The target is an mRNA interferase from Paenibacillus.

Target sequence: MIKRGGLFMINYGDGEGSEQQGYRPGLVIQNDVGNEFSPTVIVVAITDGEDKRLMPTHFPIGIKEGMRKPSVVMFEQIRTIDKTRLDYQFGSLTPEILKQMEHPLMISLGLKAAPKPRRKTVTK

Starting minibinder, 67 residues: GYEIDFESEEDEEEFYGQLNATLTFHGERLLVAYEEYAGKDEKKLERKASRTIKDARESIELLIESF

Predicted starting complex, target first:
Amino acid sequence: MIKRGGLFMINYGDGEGSEQQGYRPGLVIQNDVGNEFSPTVIVVAITDGEDKRLMPTHFPIGIKEGMRKPSVVMFEQIRTIDKTRLDYQFGSLTPEILKQMEHPLMISLGLKAAPKPRRKTVTK
Amino acid sequence: GYEIDFESEEDEEEFYGQLNATLTFHGERLLVAYEEYAGKDEKKLERKASRTIKDARESIELLIESF
Repeated sequence: MIKRGGLFMINYGDGEGSEQQGYRPGLVIQNDVGNEFSPTVIVVAITDGEDKRLMPTHFPIGIKEGMRKPSVVMFEQIRTIDKTRLDYQFGSLTPEILKQMEHPLMISLGLKAAPKPRRKTVTK
Repeated sequence: GYEIDFESEEDEEEFYGQLNATLTFHGERLLVAYEEYAGKDEKKLERKASRTIKDARESIELLIESF
């Protein structure tokens, strides 16, 4: 059963140029009506977090969410794919995390302005 | 410290959720680097740790600016 928030291994196959290729994890972001009735699904690429600074369009996930190691959901890499490219589900994100991901998703789609002029220094 | 003017409690909750995720992520990067290189390649461990700290600061700055 395909649901929004599902973490799947995805067979992207052979892409062209800078397209996602190969067998990689991804996140289902399509609404559940589409997930039930459409032959396609909307997914977001997940990549290895090694040596990654997080951009405003990124959301980090890790072992708690079902990854083997620190990983990054990249909302600038949204793709519509045939459902048959989904292999198996290895995890699922909570509604709380899905809500938090709205911010980077909206930035990626131009629905939220970034950056915002504010204080220049972070103090911890 | 920082002053962030959130439009709502929901936006504030989103920010602190993402801040926590960001700190956890870079903390996990440090642990992975330590497990992989400590006692084996101390120069690479030092480089990875320094890079991770720099990345964490920049990640937090970008996050704040996006809210």

All structures and binding outcomes described here are computed predictions, with no experiments behind them.

## Round 1: Leu62Gln

Leu62, in the binder's second helix, rested against the target's Arg53, Met55 and Pro56. With Leu62Gln, predicted binding deteriorated sharply versus the starting design, which remained the current lead. The variant could not be placed reliably on the target. A polar amide was probably a poor partner for the nonpolar methionine and proline.

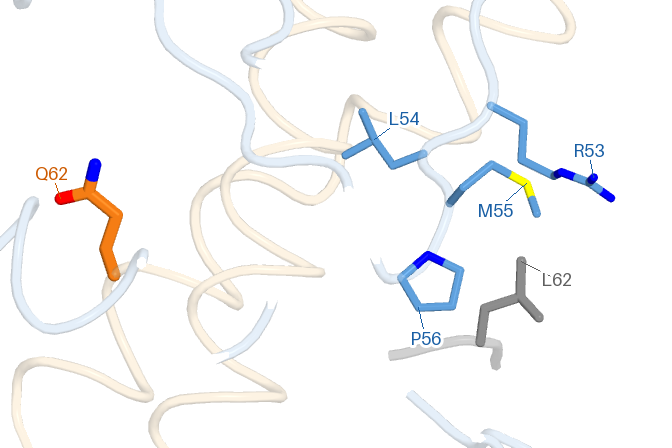
Leu62Gln laid onto the starting design's pose, with the old side chain in gray, the new one in orange and target residues Arg53, Leu54, Met55 and Pro56 in blue. Each close-up shows one of several predicted models, with close polar atoms joined by dashes; a bond that most other predictions lack is treated as absent in the text.

## Round 2: Glu65Trp

Glu65, late in the second helix, touched the target's Pro115 and shared a backbone-to-backbone hydrogen bond with its Lys116. Bearing Glu65Trp, the binder was predicted to bind about as strongly, and the swap was not kept. Tryptophan only grazed Pro115 and the hydrogen bond disappeared. Gains elsewhere, including a salt bridge from binder Glu7 to Lys116, may have compensated.

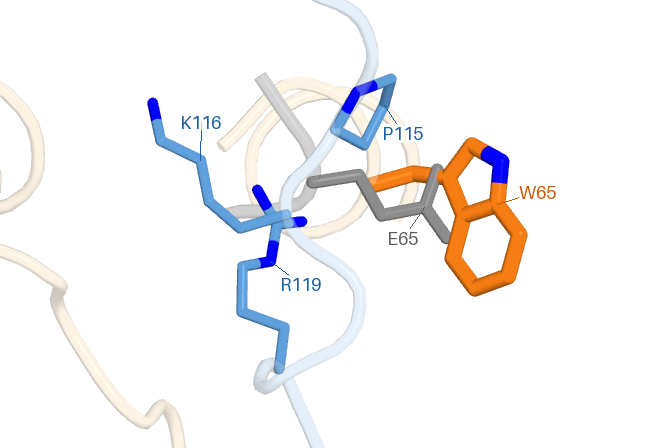
Glu65Trp beside target residues Pro115, Lys116 and Arg119.

## Round 3: Glu65Leu

The same glutamate, next to the target's Pro115 and Lys116, became leucine. Glu65Leu was predicted to leave binding essentially unchanged, so the current lead stood. Leucine kept the Pro115 contact without the backbone hydrogen bond, suggesting that a nonpolar side chain offered little advantage here.

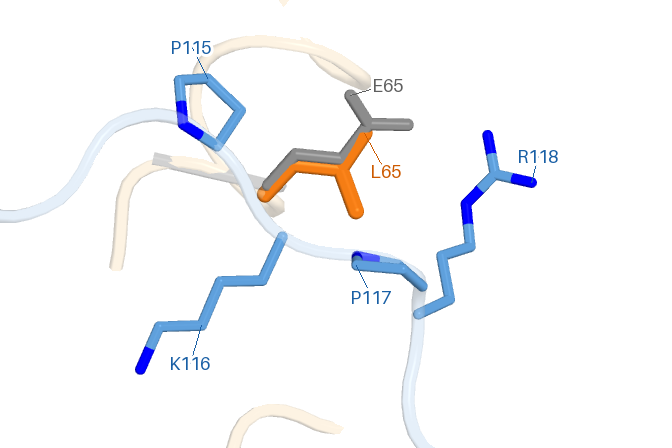
Glu65Leu with target residues Pro115 through Arg118.

## Round 4: Tyr2Trp

Tyr2, in the binder's opening loop, brushed target residues Lys120 through Thr123. With Tyr2Trp, modelled binding held steady, and tyrosine stayed. The larger ring only skimmed the target's Val122, so neither aromatic side chain seemed buried enough to matter.

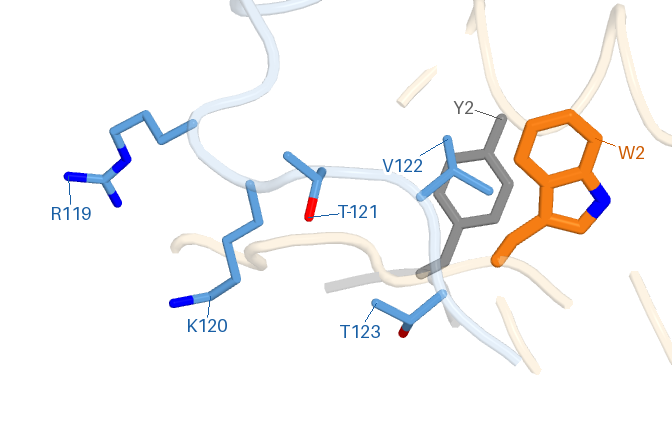
Tyr2Trp near target residues Arg119 through Thr123.

## Round 5: Gln18Ile

Gln18, in the binder's first helix, lay against the target's Phe59 and His103 and hydrogen-bonded to the backbone of its Gln100. Bearing Gln18Ile, the binder was predicted to bind far more strongly and became the current lead.

Isoleucine kept the His103 contact but gave up the hydrogen bond, and no new contacts appeared to explain the gain. One plausible reason is that a hydrophobic side chain suited this aromatic neighborhood better than an amide, which pays a price for leaving water.

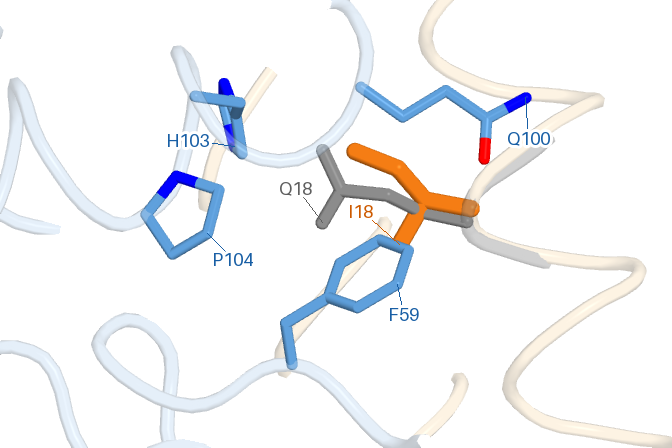
Gln18Ile among target residues Phe59, Gln100, His103 and Pro104.

## Round 6: Glu14Gln

In the current lead, Glu14 of the first helix touched the target's His103, hydrogen-bonded to that residue's backbone and formed a salt bridge with target Lys112. Glu14Gln was predicted to make little difference and was set aside. Glutamine stayed against His103 and bonded instead to the backbone of target Lys99. The salt bridge was apparently dispensable.

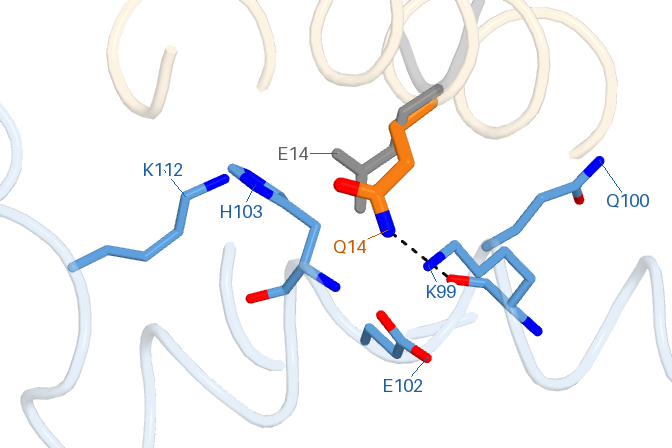
Glu14Gln with target residues Lys99, His103 and Lys112.

## Round 7: Arg29Met

Arg29, in the first helix, contacted the target's Asp51 and Pro70 and hydrogen-bonded to the backbone of its Lys52. With Arg29Met, computed binding stayed level with the current lead, which was retained. Methionine settled against target Gly49, Glu50 and Pro70, and this packing may have offset the lost polar interaction.

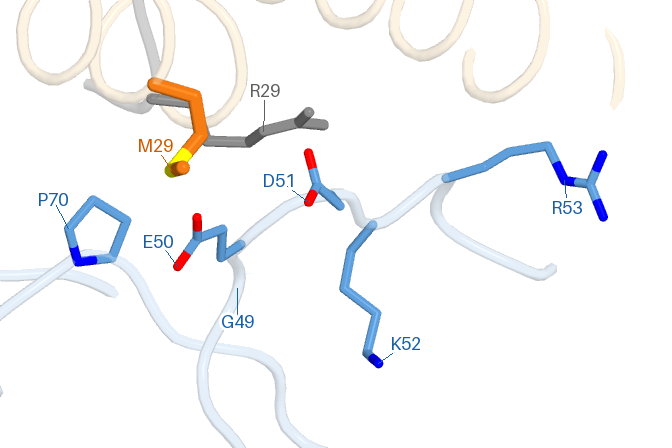
Arg29Met beside target residues Gly49 through Arg53 and Pro70.

## Round 8: Leu62Trp

The binder's Leu62 now sat against the target's Met55 and Pro56. Bearing Leu62Trp, the binder was expected to bind less strongly, so leucine stayed. Tryptophan kept both partners and also reached target Arg53 and Arg118, but binder Glu14 and Asp55 lost packing elsewhere. The bulky ring may have shifted how the helices sat on the target.

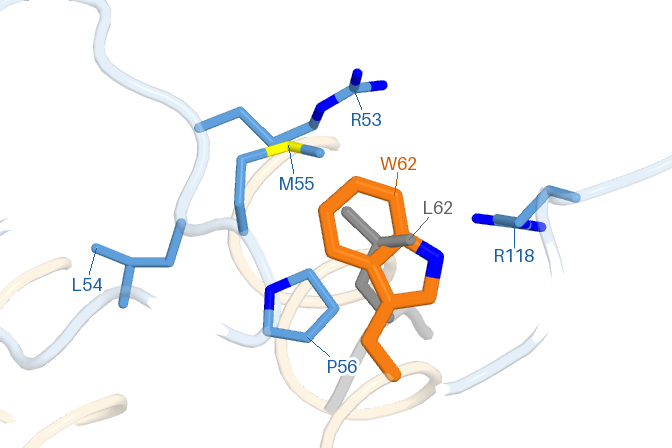
Leu62Trp with target residues Arg53, Met55, Pro56 and Arg118.

## Round 9: Thr22Lys

Thr22, midway along the first helix, leaned on the target's Leu54. Thr22Lys was predicted to weaken binding and was dropped. Lysine made only glancing contact with target Leu54 and Pro60, and binder Glu14 lost its hold on target His103. A long, charged side chain probably fitted poorly against this nonpolar patch.

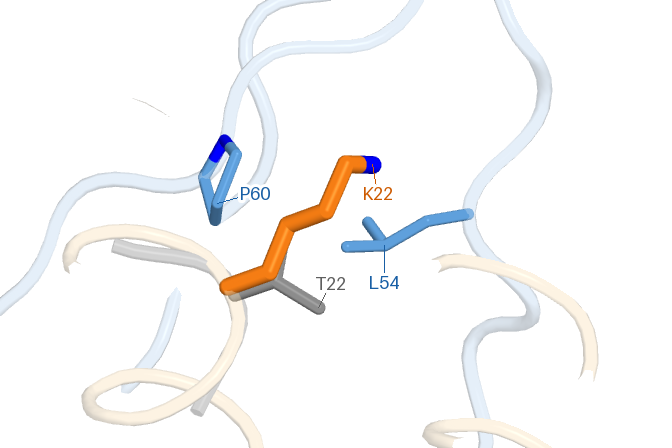
Thr22Lys next to target residues Leu54 and Pro60.

## Round 10: Glu14Thr

The binder's Glu14 still engaged the target's His103 and Lys112. With Glu14Thr, predicted binding improved over the current lead, and the swap was carried forward alongside Ile18.

Threonine only brushed target Gln100 and His103, while binder Glu7 gained a salt bridge to target Lys116 and binder Glu10 packed against target Lys99. Since glutamine had removed the charge without benefit, the shorter, branched shape of threonine was the likelier cause, perhaps by letting neighboring residues settle.

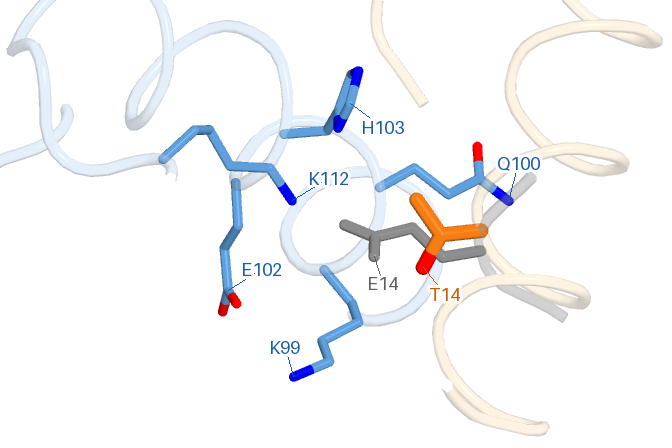
Glu14Thr among target residues Lys99, Gln100, His103 and Lys112.

## Round 11: His26Phe

His26, in the first helix, lay against the target's Leu54. Bearing His26Phe, the binder was predicted to bind more strongly, and this variant became the current lead. Phenylalanine met the same leucine, plausibly giving it a more hydrophobic partner. Binder Ala21 also regained contact with target Phe59, and binder Arg29 added a hydrogen bond to the backbone of target Gly49.

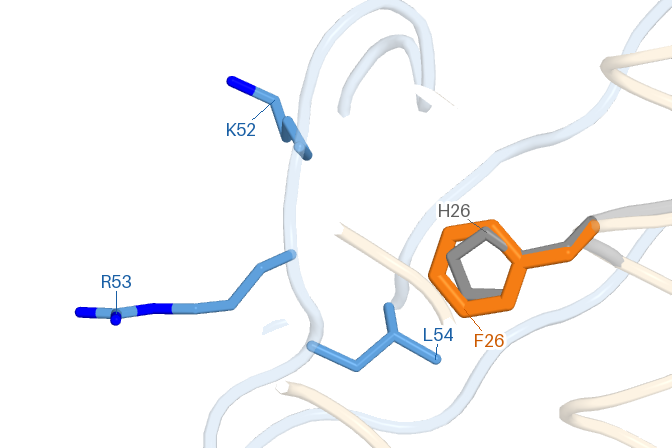
His26Phe beside target residues Lys52, Arg53 and Leu54.

## Round 12: Glu58Asp

Glu58, in the second helix, lay alongside the target's Arg53 and formed a salt bridge with it. Glu58Asp was predicted to leave binding much as it was, and glutamate was kept. The shorter aspartate still touched Arg53 but lost the bridge. That pairing seemed to contribute little, as is common when water competes for the charges.

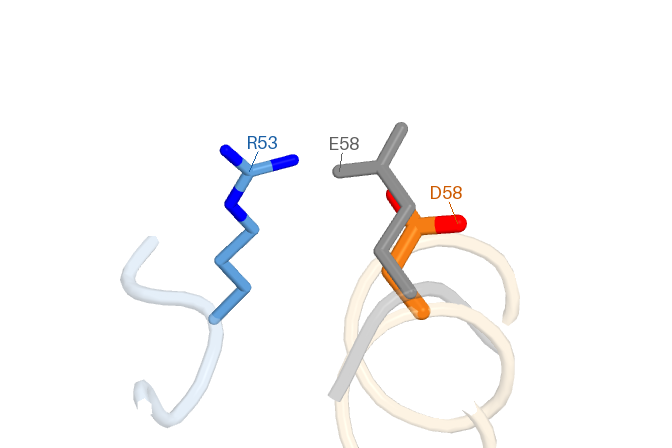
Glu58Asp with target residue Arg53.

## Round 13: Gly1Gln

Gly1, the binder's first residue, made faint contact with the target's Thr121, Val122 and Thr123. With Gly1Gln, modelled binding held steady and the current lead was unchanged. Glutamine rested on Thr121, but contact between chain ends was probably too mobile to add much.

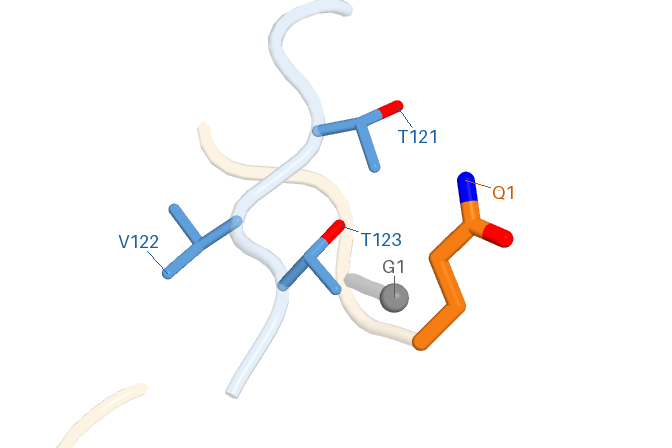
Gly1Gln near target residues Thr121, Val122 and Thr123.

## Round 14: Phe25Trp

Phe25, in the first helix, nestled among the target's Gly49, Leu54, Pro60, Pro70, Ser71 and Val72. Bearing Phe25Trp, the binder had about the same predicted affinity, so phenylalanine stayed. Tryptophan kept those neighbors and hydrogen-bonded to the backbones of target Ile61 and Ser71. However, binder Ile18 parted from target Phe59, and binder Arg29 from target Asp51, so gains and losses may have cancelled.

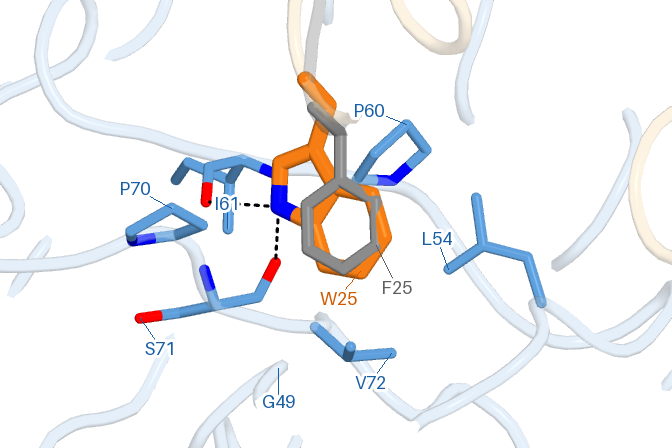
Phe25Trp among target residues Leu54, Pro60, Ile61, Pro70 and Ser71.

## Round 15: Leu62Phe

The binder's Leu62, still on the target's Met55 and Pro56, became phenylalanine. Leu62Phe was predicted to leave binding about the same and was not adopted. The ring kept both contacts and added target Arg53. Taken with glutamine and tryptophan, this suggested a site that favored nonpolar side chains up to a certain size.

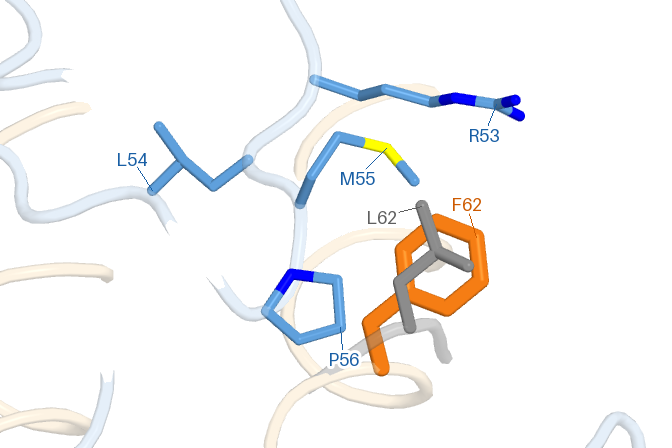
Leu62Phe beside target residues Arg53 through Pro56.

## Round 16: Arg51Pro

The binder's Arg51, in the second helix, touched the target's Asp51 and hydrogen-bonded to its backbone. With Arg51Pro, computed binding deteriorated versus the current lead, and the swap was discarded. Proline made no lasting contact with the target. It also lacks the backbone NH used within a helix, so both lost contacts and helix strain could have contributed.

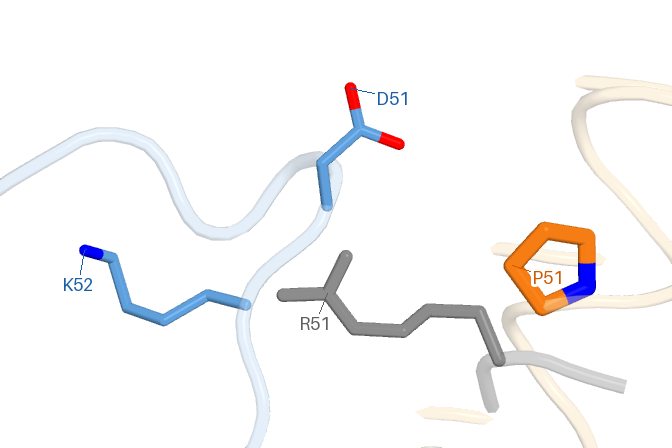
The binder's Arg51Pro swap with target residues Asp51 and Lys52.

## Round 17: Phe25Ala

The binder's Phe25 occupied the pocket lined by target residues including Leu54, Pro60, Pro70 and Val72. Bearing Phe25Ala, the binder was predicted to bind less strongly, and the current lead stood. Alanine reached only Pro60, presumably leaving empty much of the space that either aromatic ring had filled.

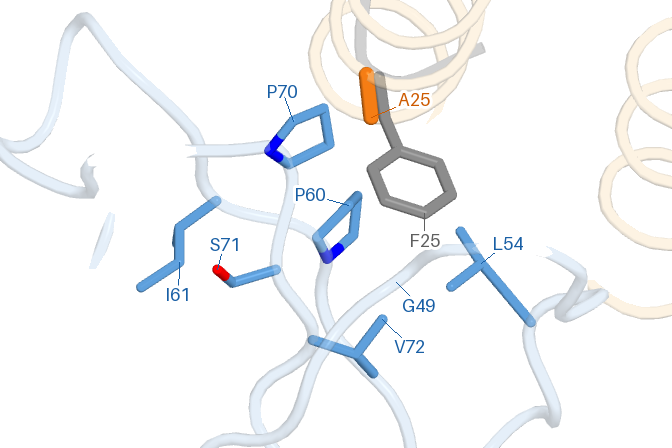
Phe25Ala among target residues Gly49, Leu54, Pro60, Pro70 and Val72.

## Round 18: Glu65Asn

In the current lead, Glu65 only skimmed the target's Pro115 and Arg118. Glu65Asn was predicted to have little effect on binding and was not kept. Asparagine touched the same residues just as lightly, consistent with a peripheral position.

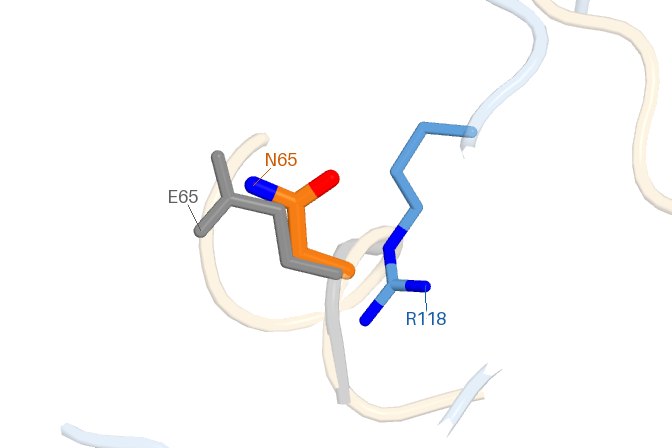
Glu65Asn near target residue Arg118.

## Round 19: Asp5Glu

Asp5, in the binder's opening loop, rested against the target's Arg119. With Asp5Glu, predicted binding held steady, so aspartate stayed. Glutamate preserved the charge but only grazed Arg119, suggesting that close packing there mattered little.

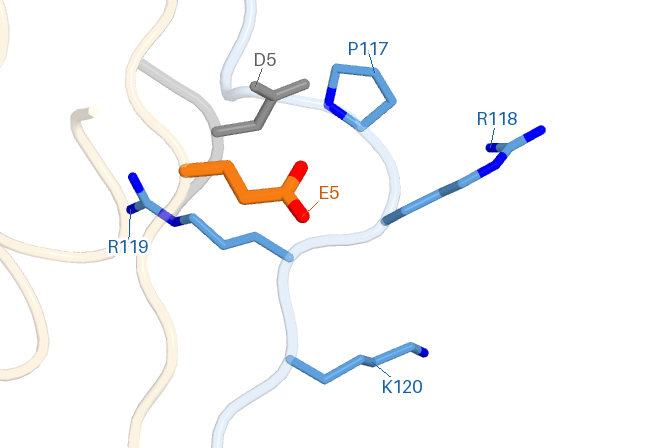
Asp5Glu with target residues Pro117 through Lys120.

## The best design

The best design was the variant from round 11, carrying Glu14Thr, Gln18Ile and His26Phe. It was predicted to bind far better than the starting design, and its interface was modelled with confidence.

Final sequence: GYEIDFESEEDEETFYGILNATLTFFGERLLVAYEEYAGKDEKKLERKASRTIKDARESIELLIESF

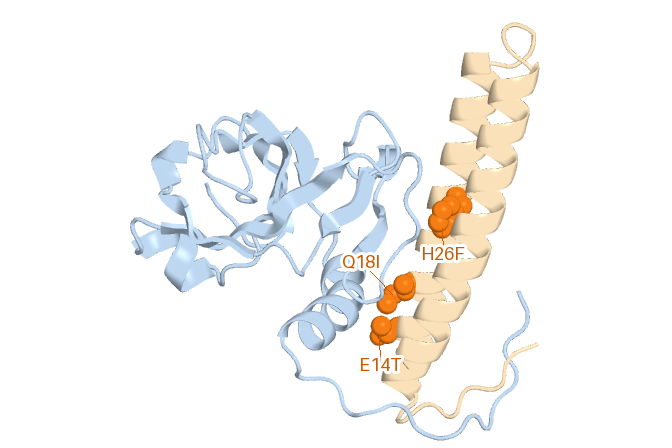
The whole final complex, with the target in pale blue, the binder in pale orange and the binder's changed side chains Thr14, Ile18 and Phe26 as orange spheres.

## What this target wants from a binder

The predictions favored a largely nonpolar face on the binder's first helix. Isoleucine at position 18, beside target Phe59 and His103, gave the largest gain. Position 25 called for a large aromatic side chain in the pocket around target Pro60 and Pro70, and phenylalanine at 26 suited target Leu54. At position 14, threonine did better than the longer glutamate.

On the second helix, the predictions favored leucine or phenylalanine at position 62, against target Met55 and Pro56. Polar binder residues completed the modelled interface: Lys48 formed salt bridges with target Glu50 and Asp51, while Arg51, Asp55 and Ser59 hydrogen-bonded to the backbone of the same target loop. Of these, only Arg51 was varied, so the importance of the others remained untested.

The swaps to avoid, by these predictions, were glutamine or tryptophan at binder position 62, lysine at 22, alanine at 25 and proline at 51. Those tried at positions 1, 2, 5, 29, 58 and 65 made little difference. Extra contacts alone did not reliably raise predicted affinity, which appeared to depend more on matching side-chain size and polarity to the target's nonpolar patches.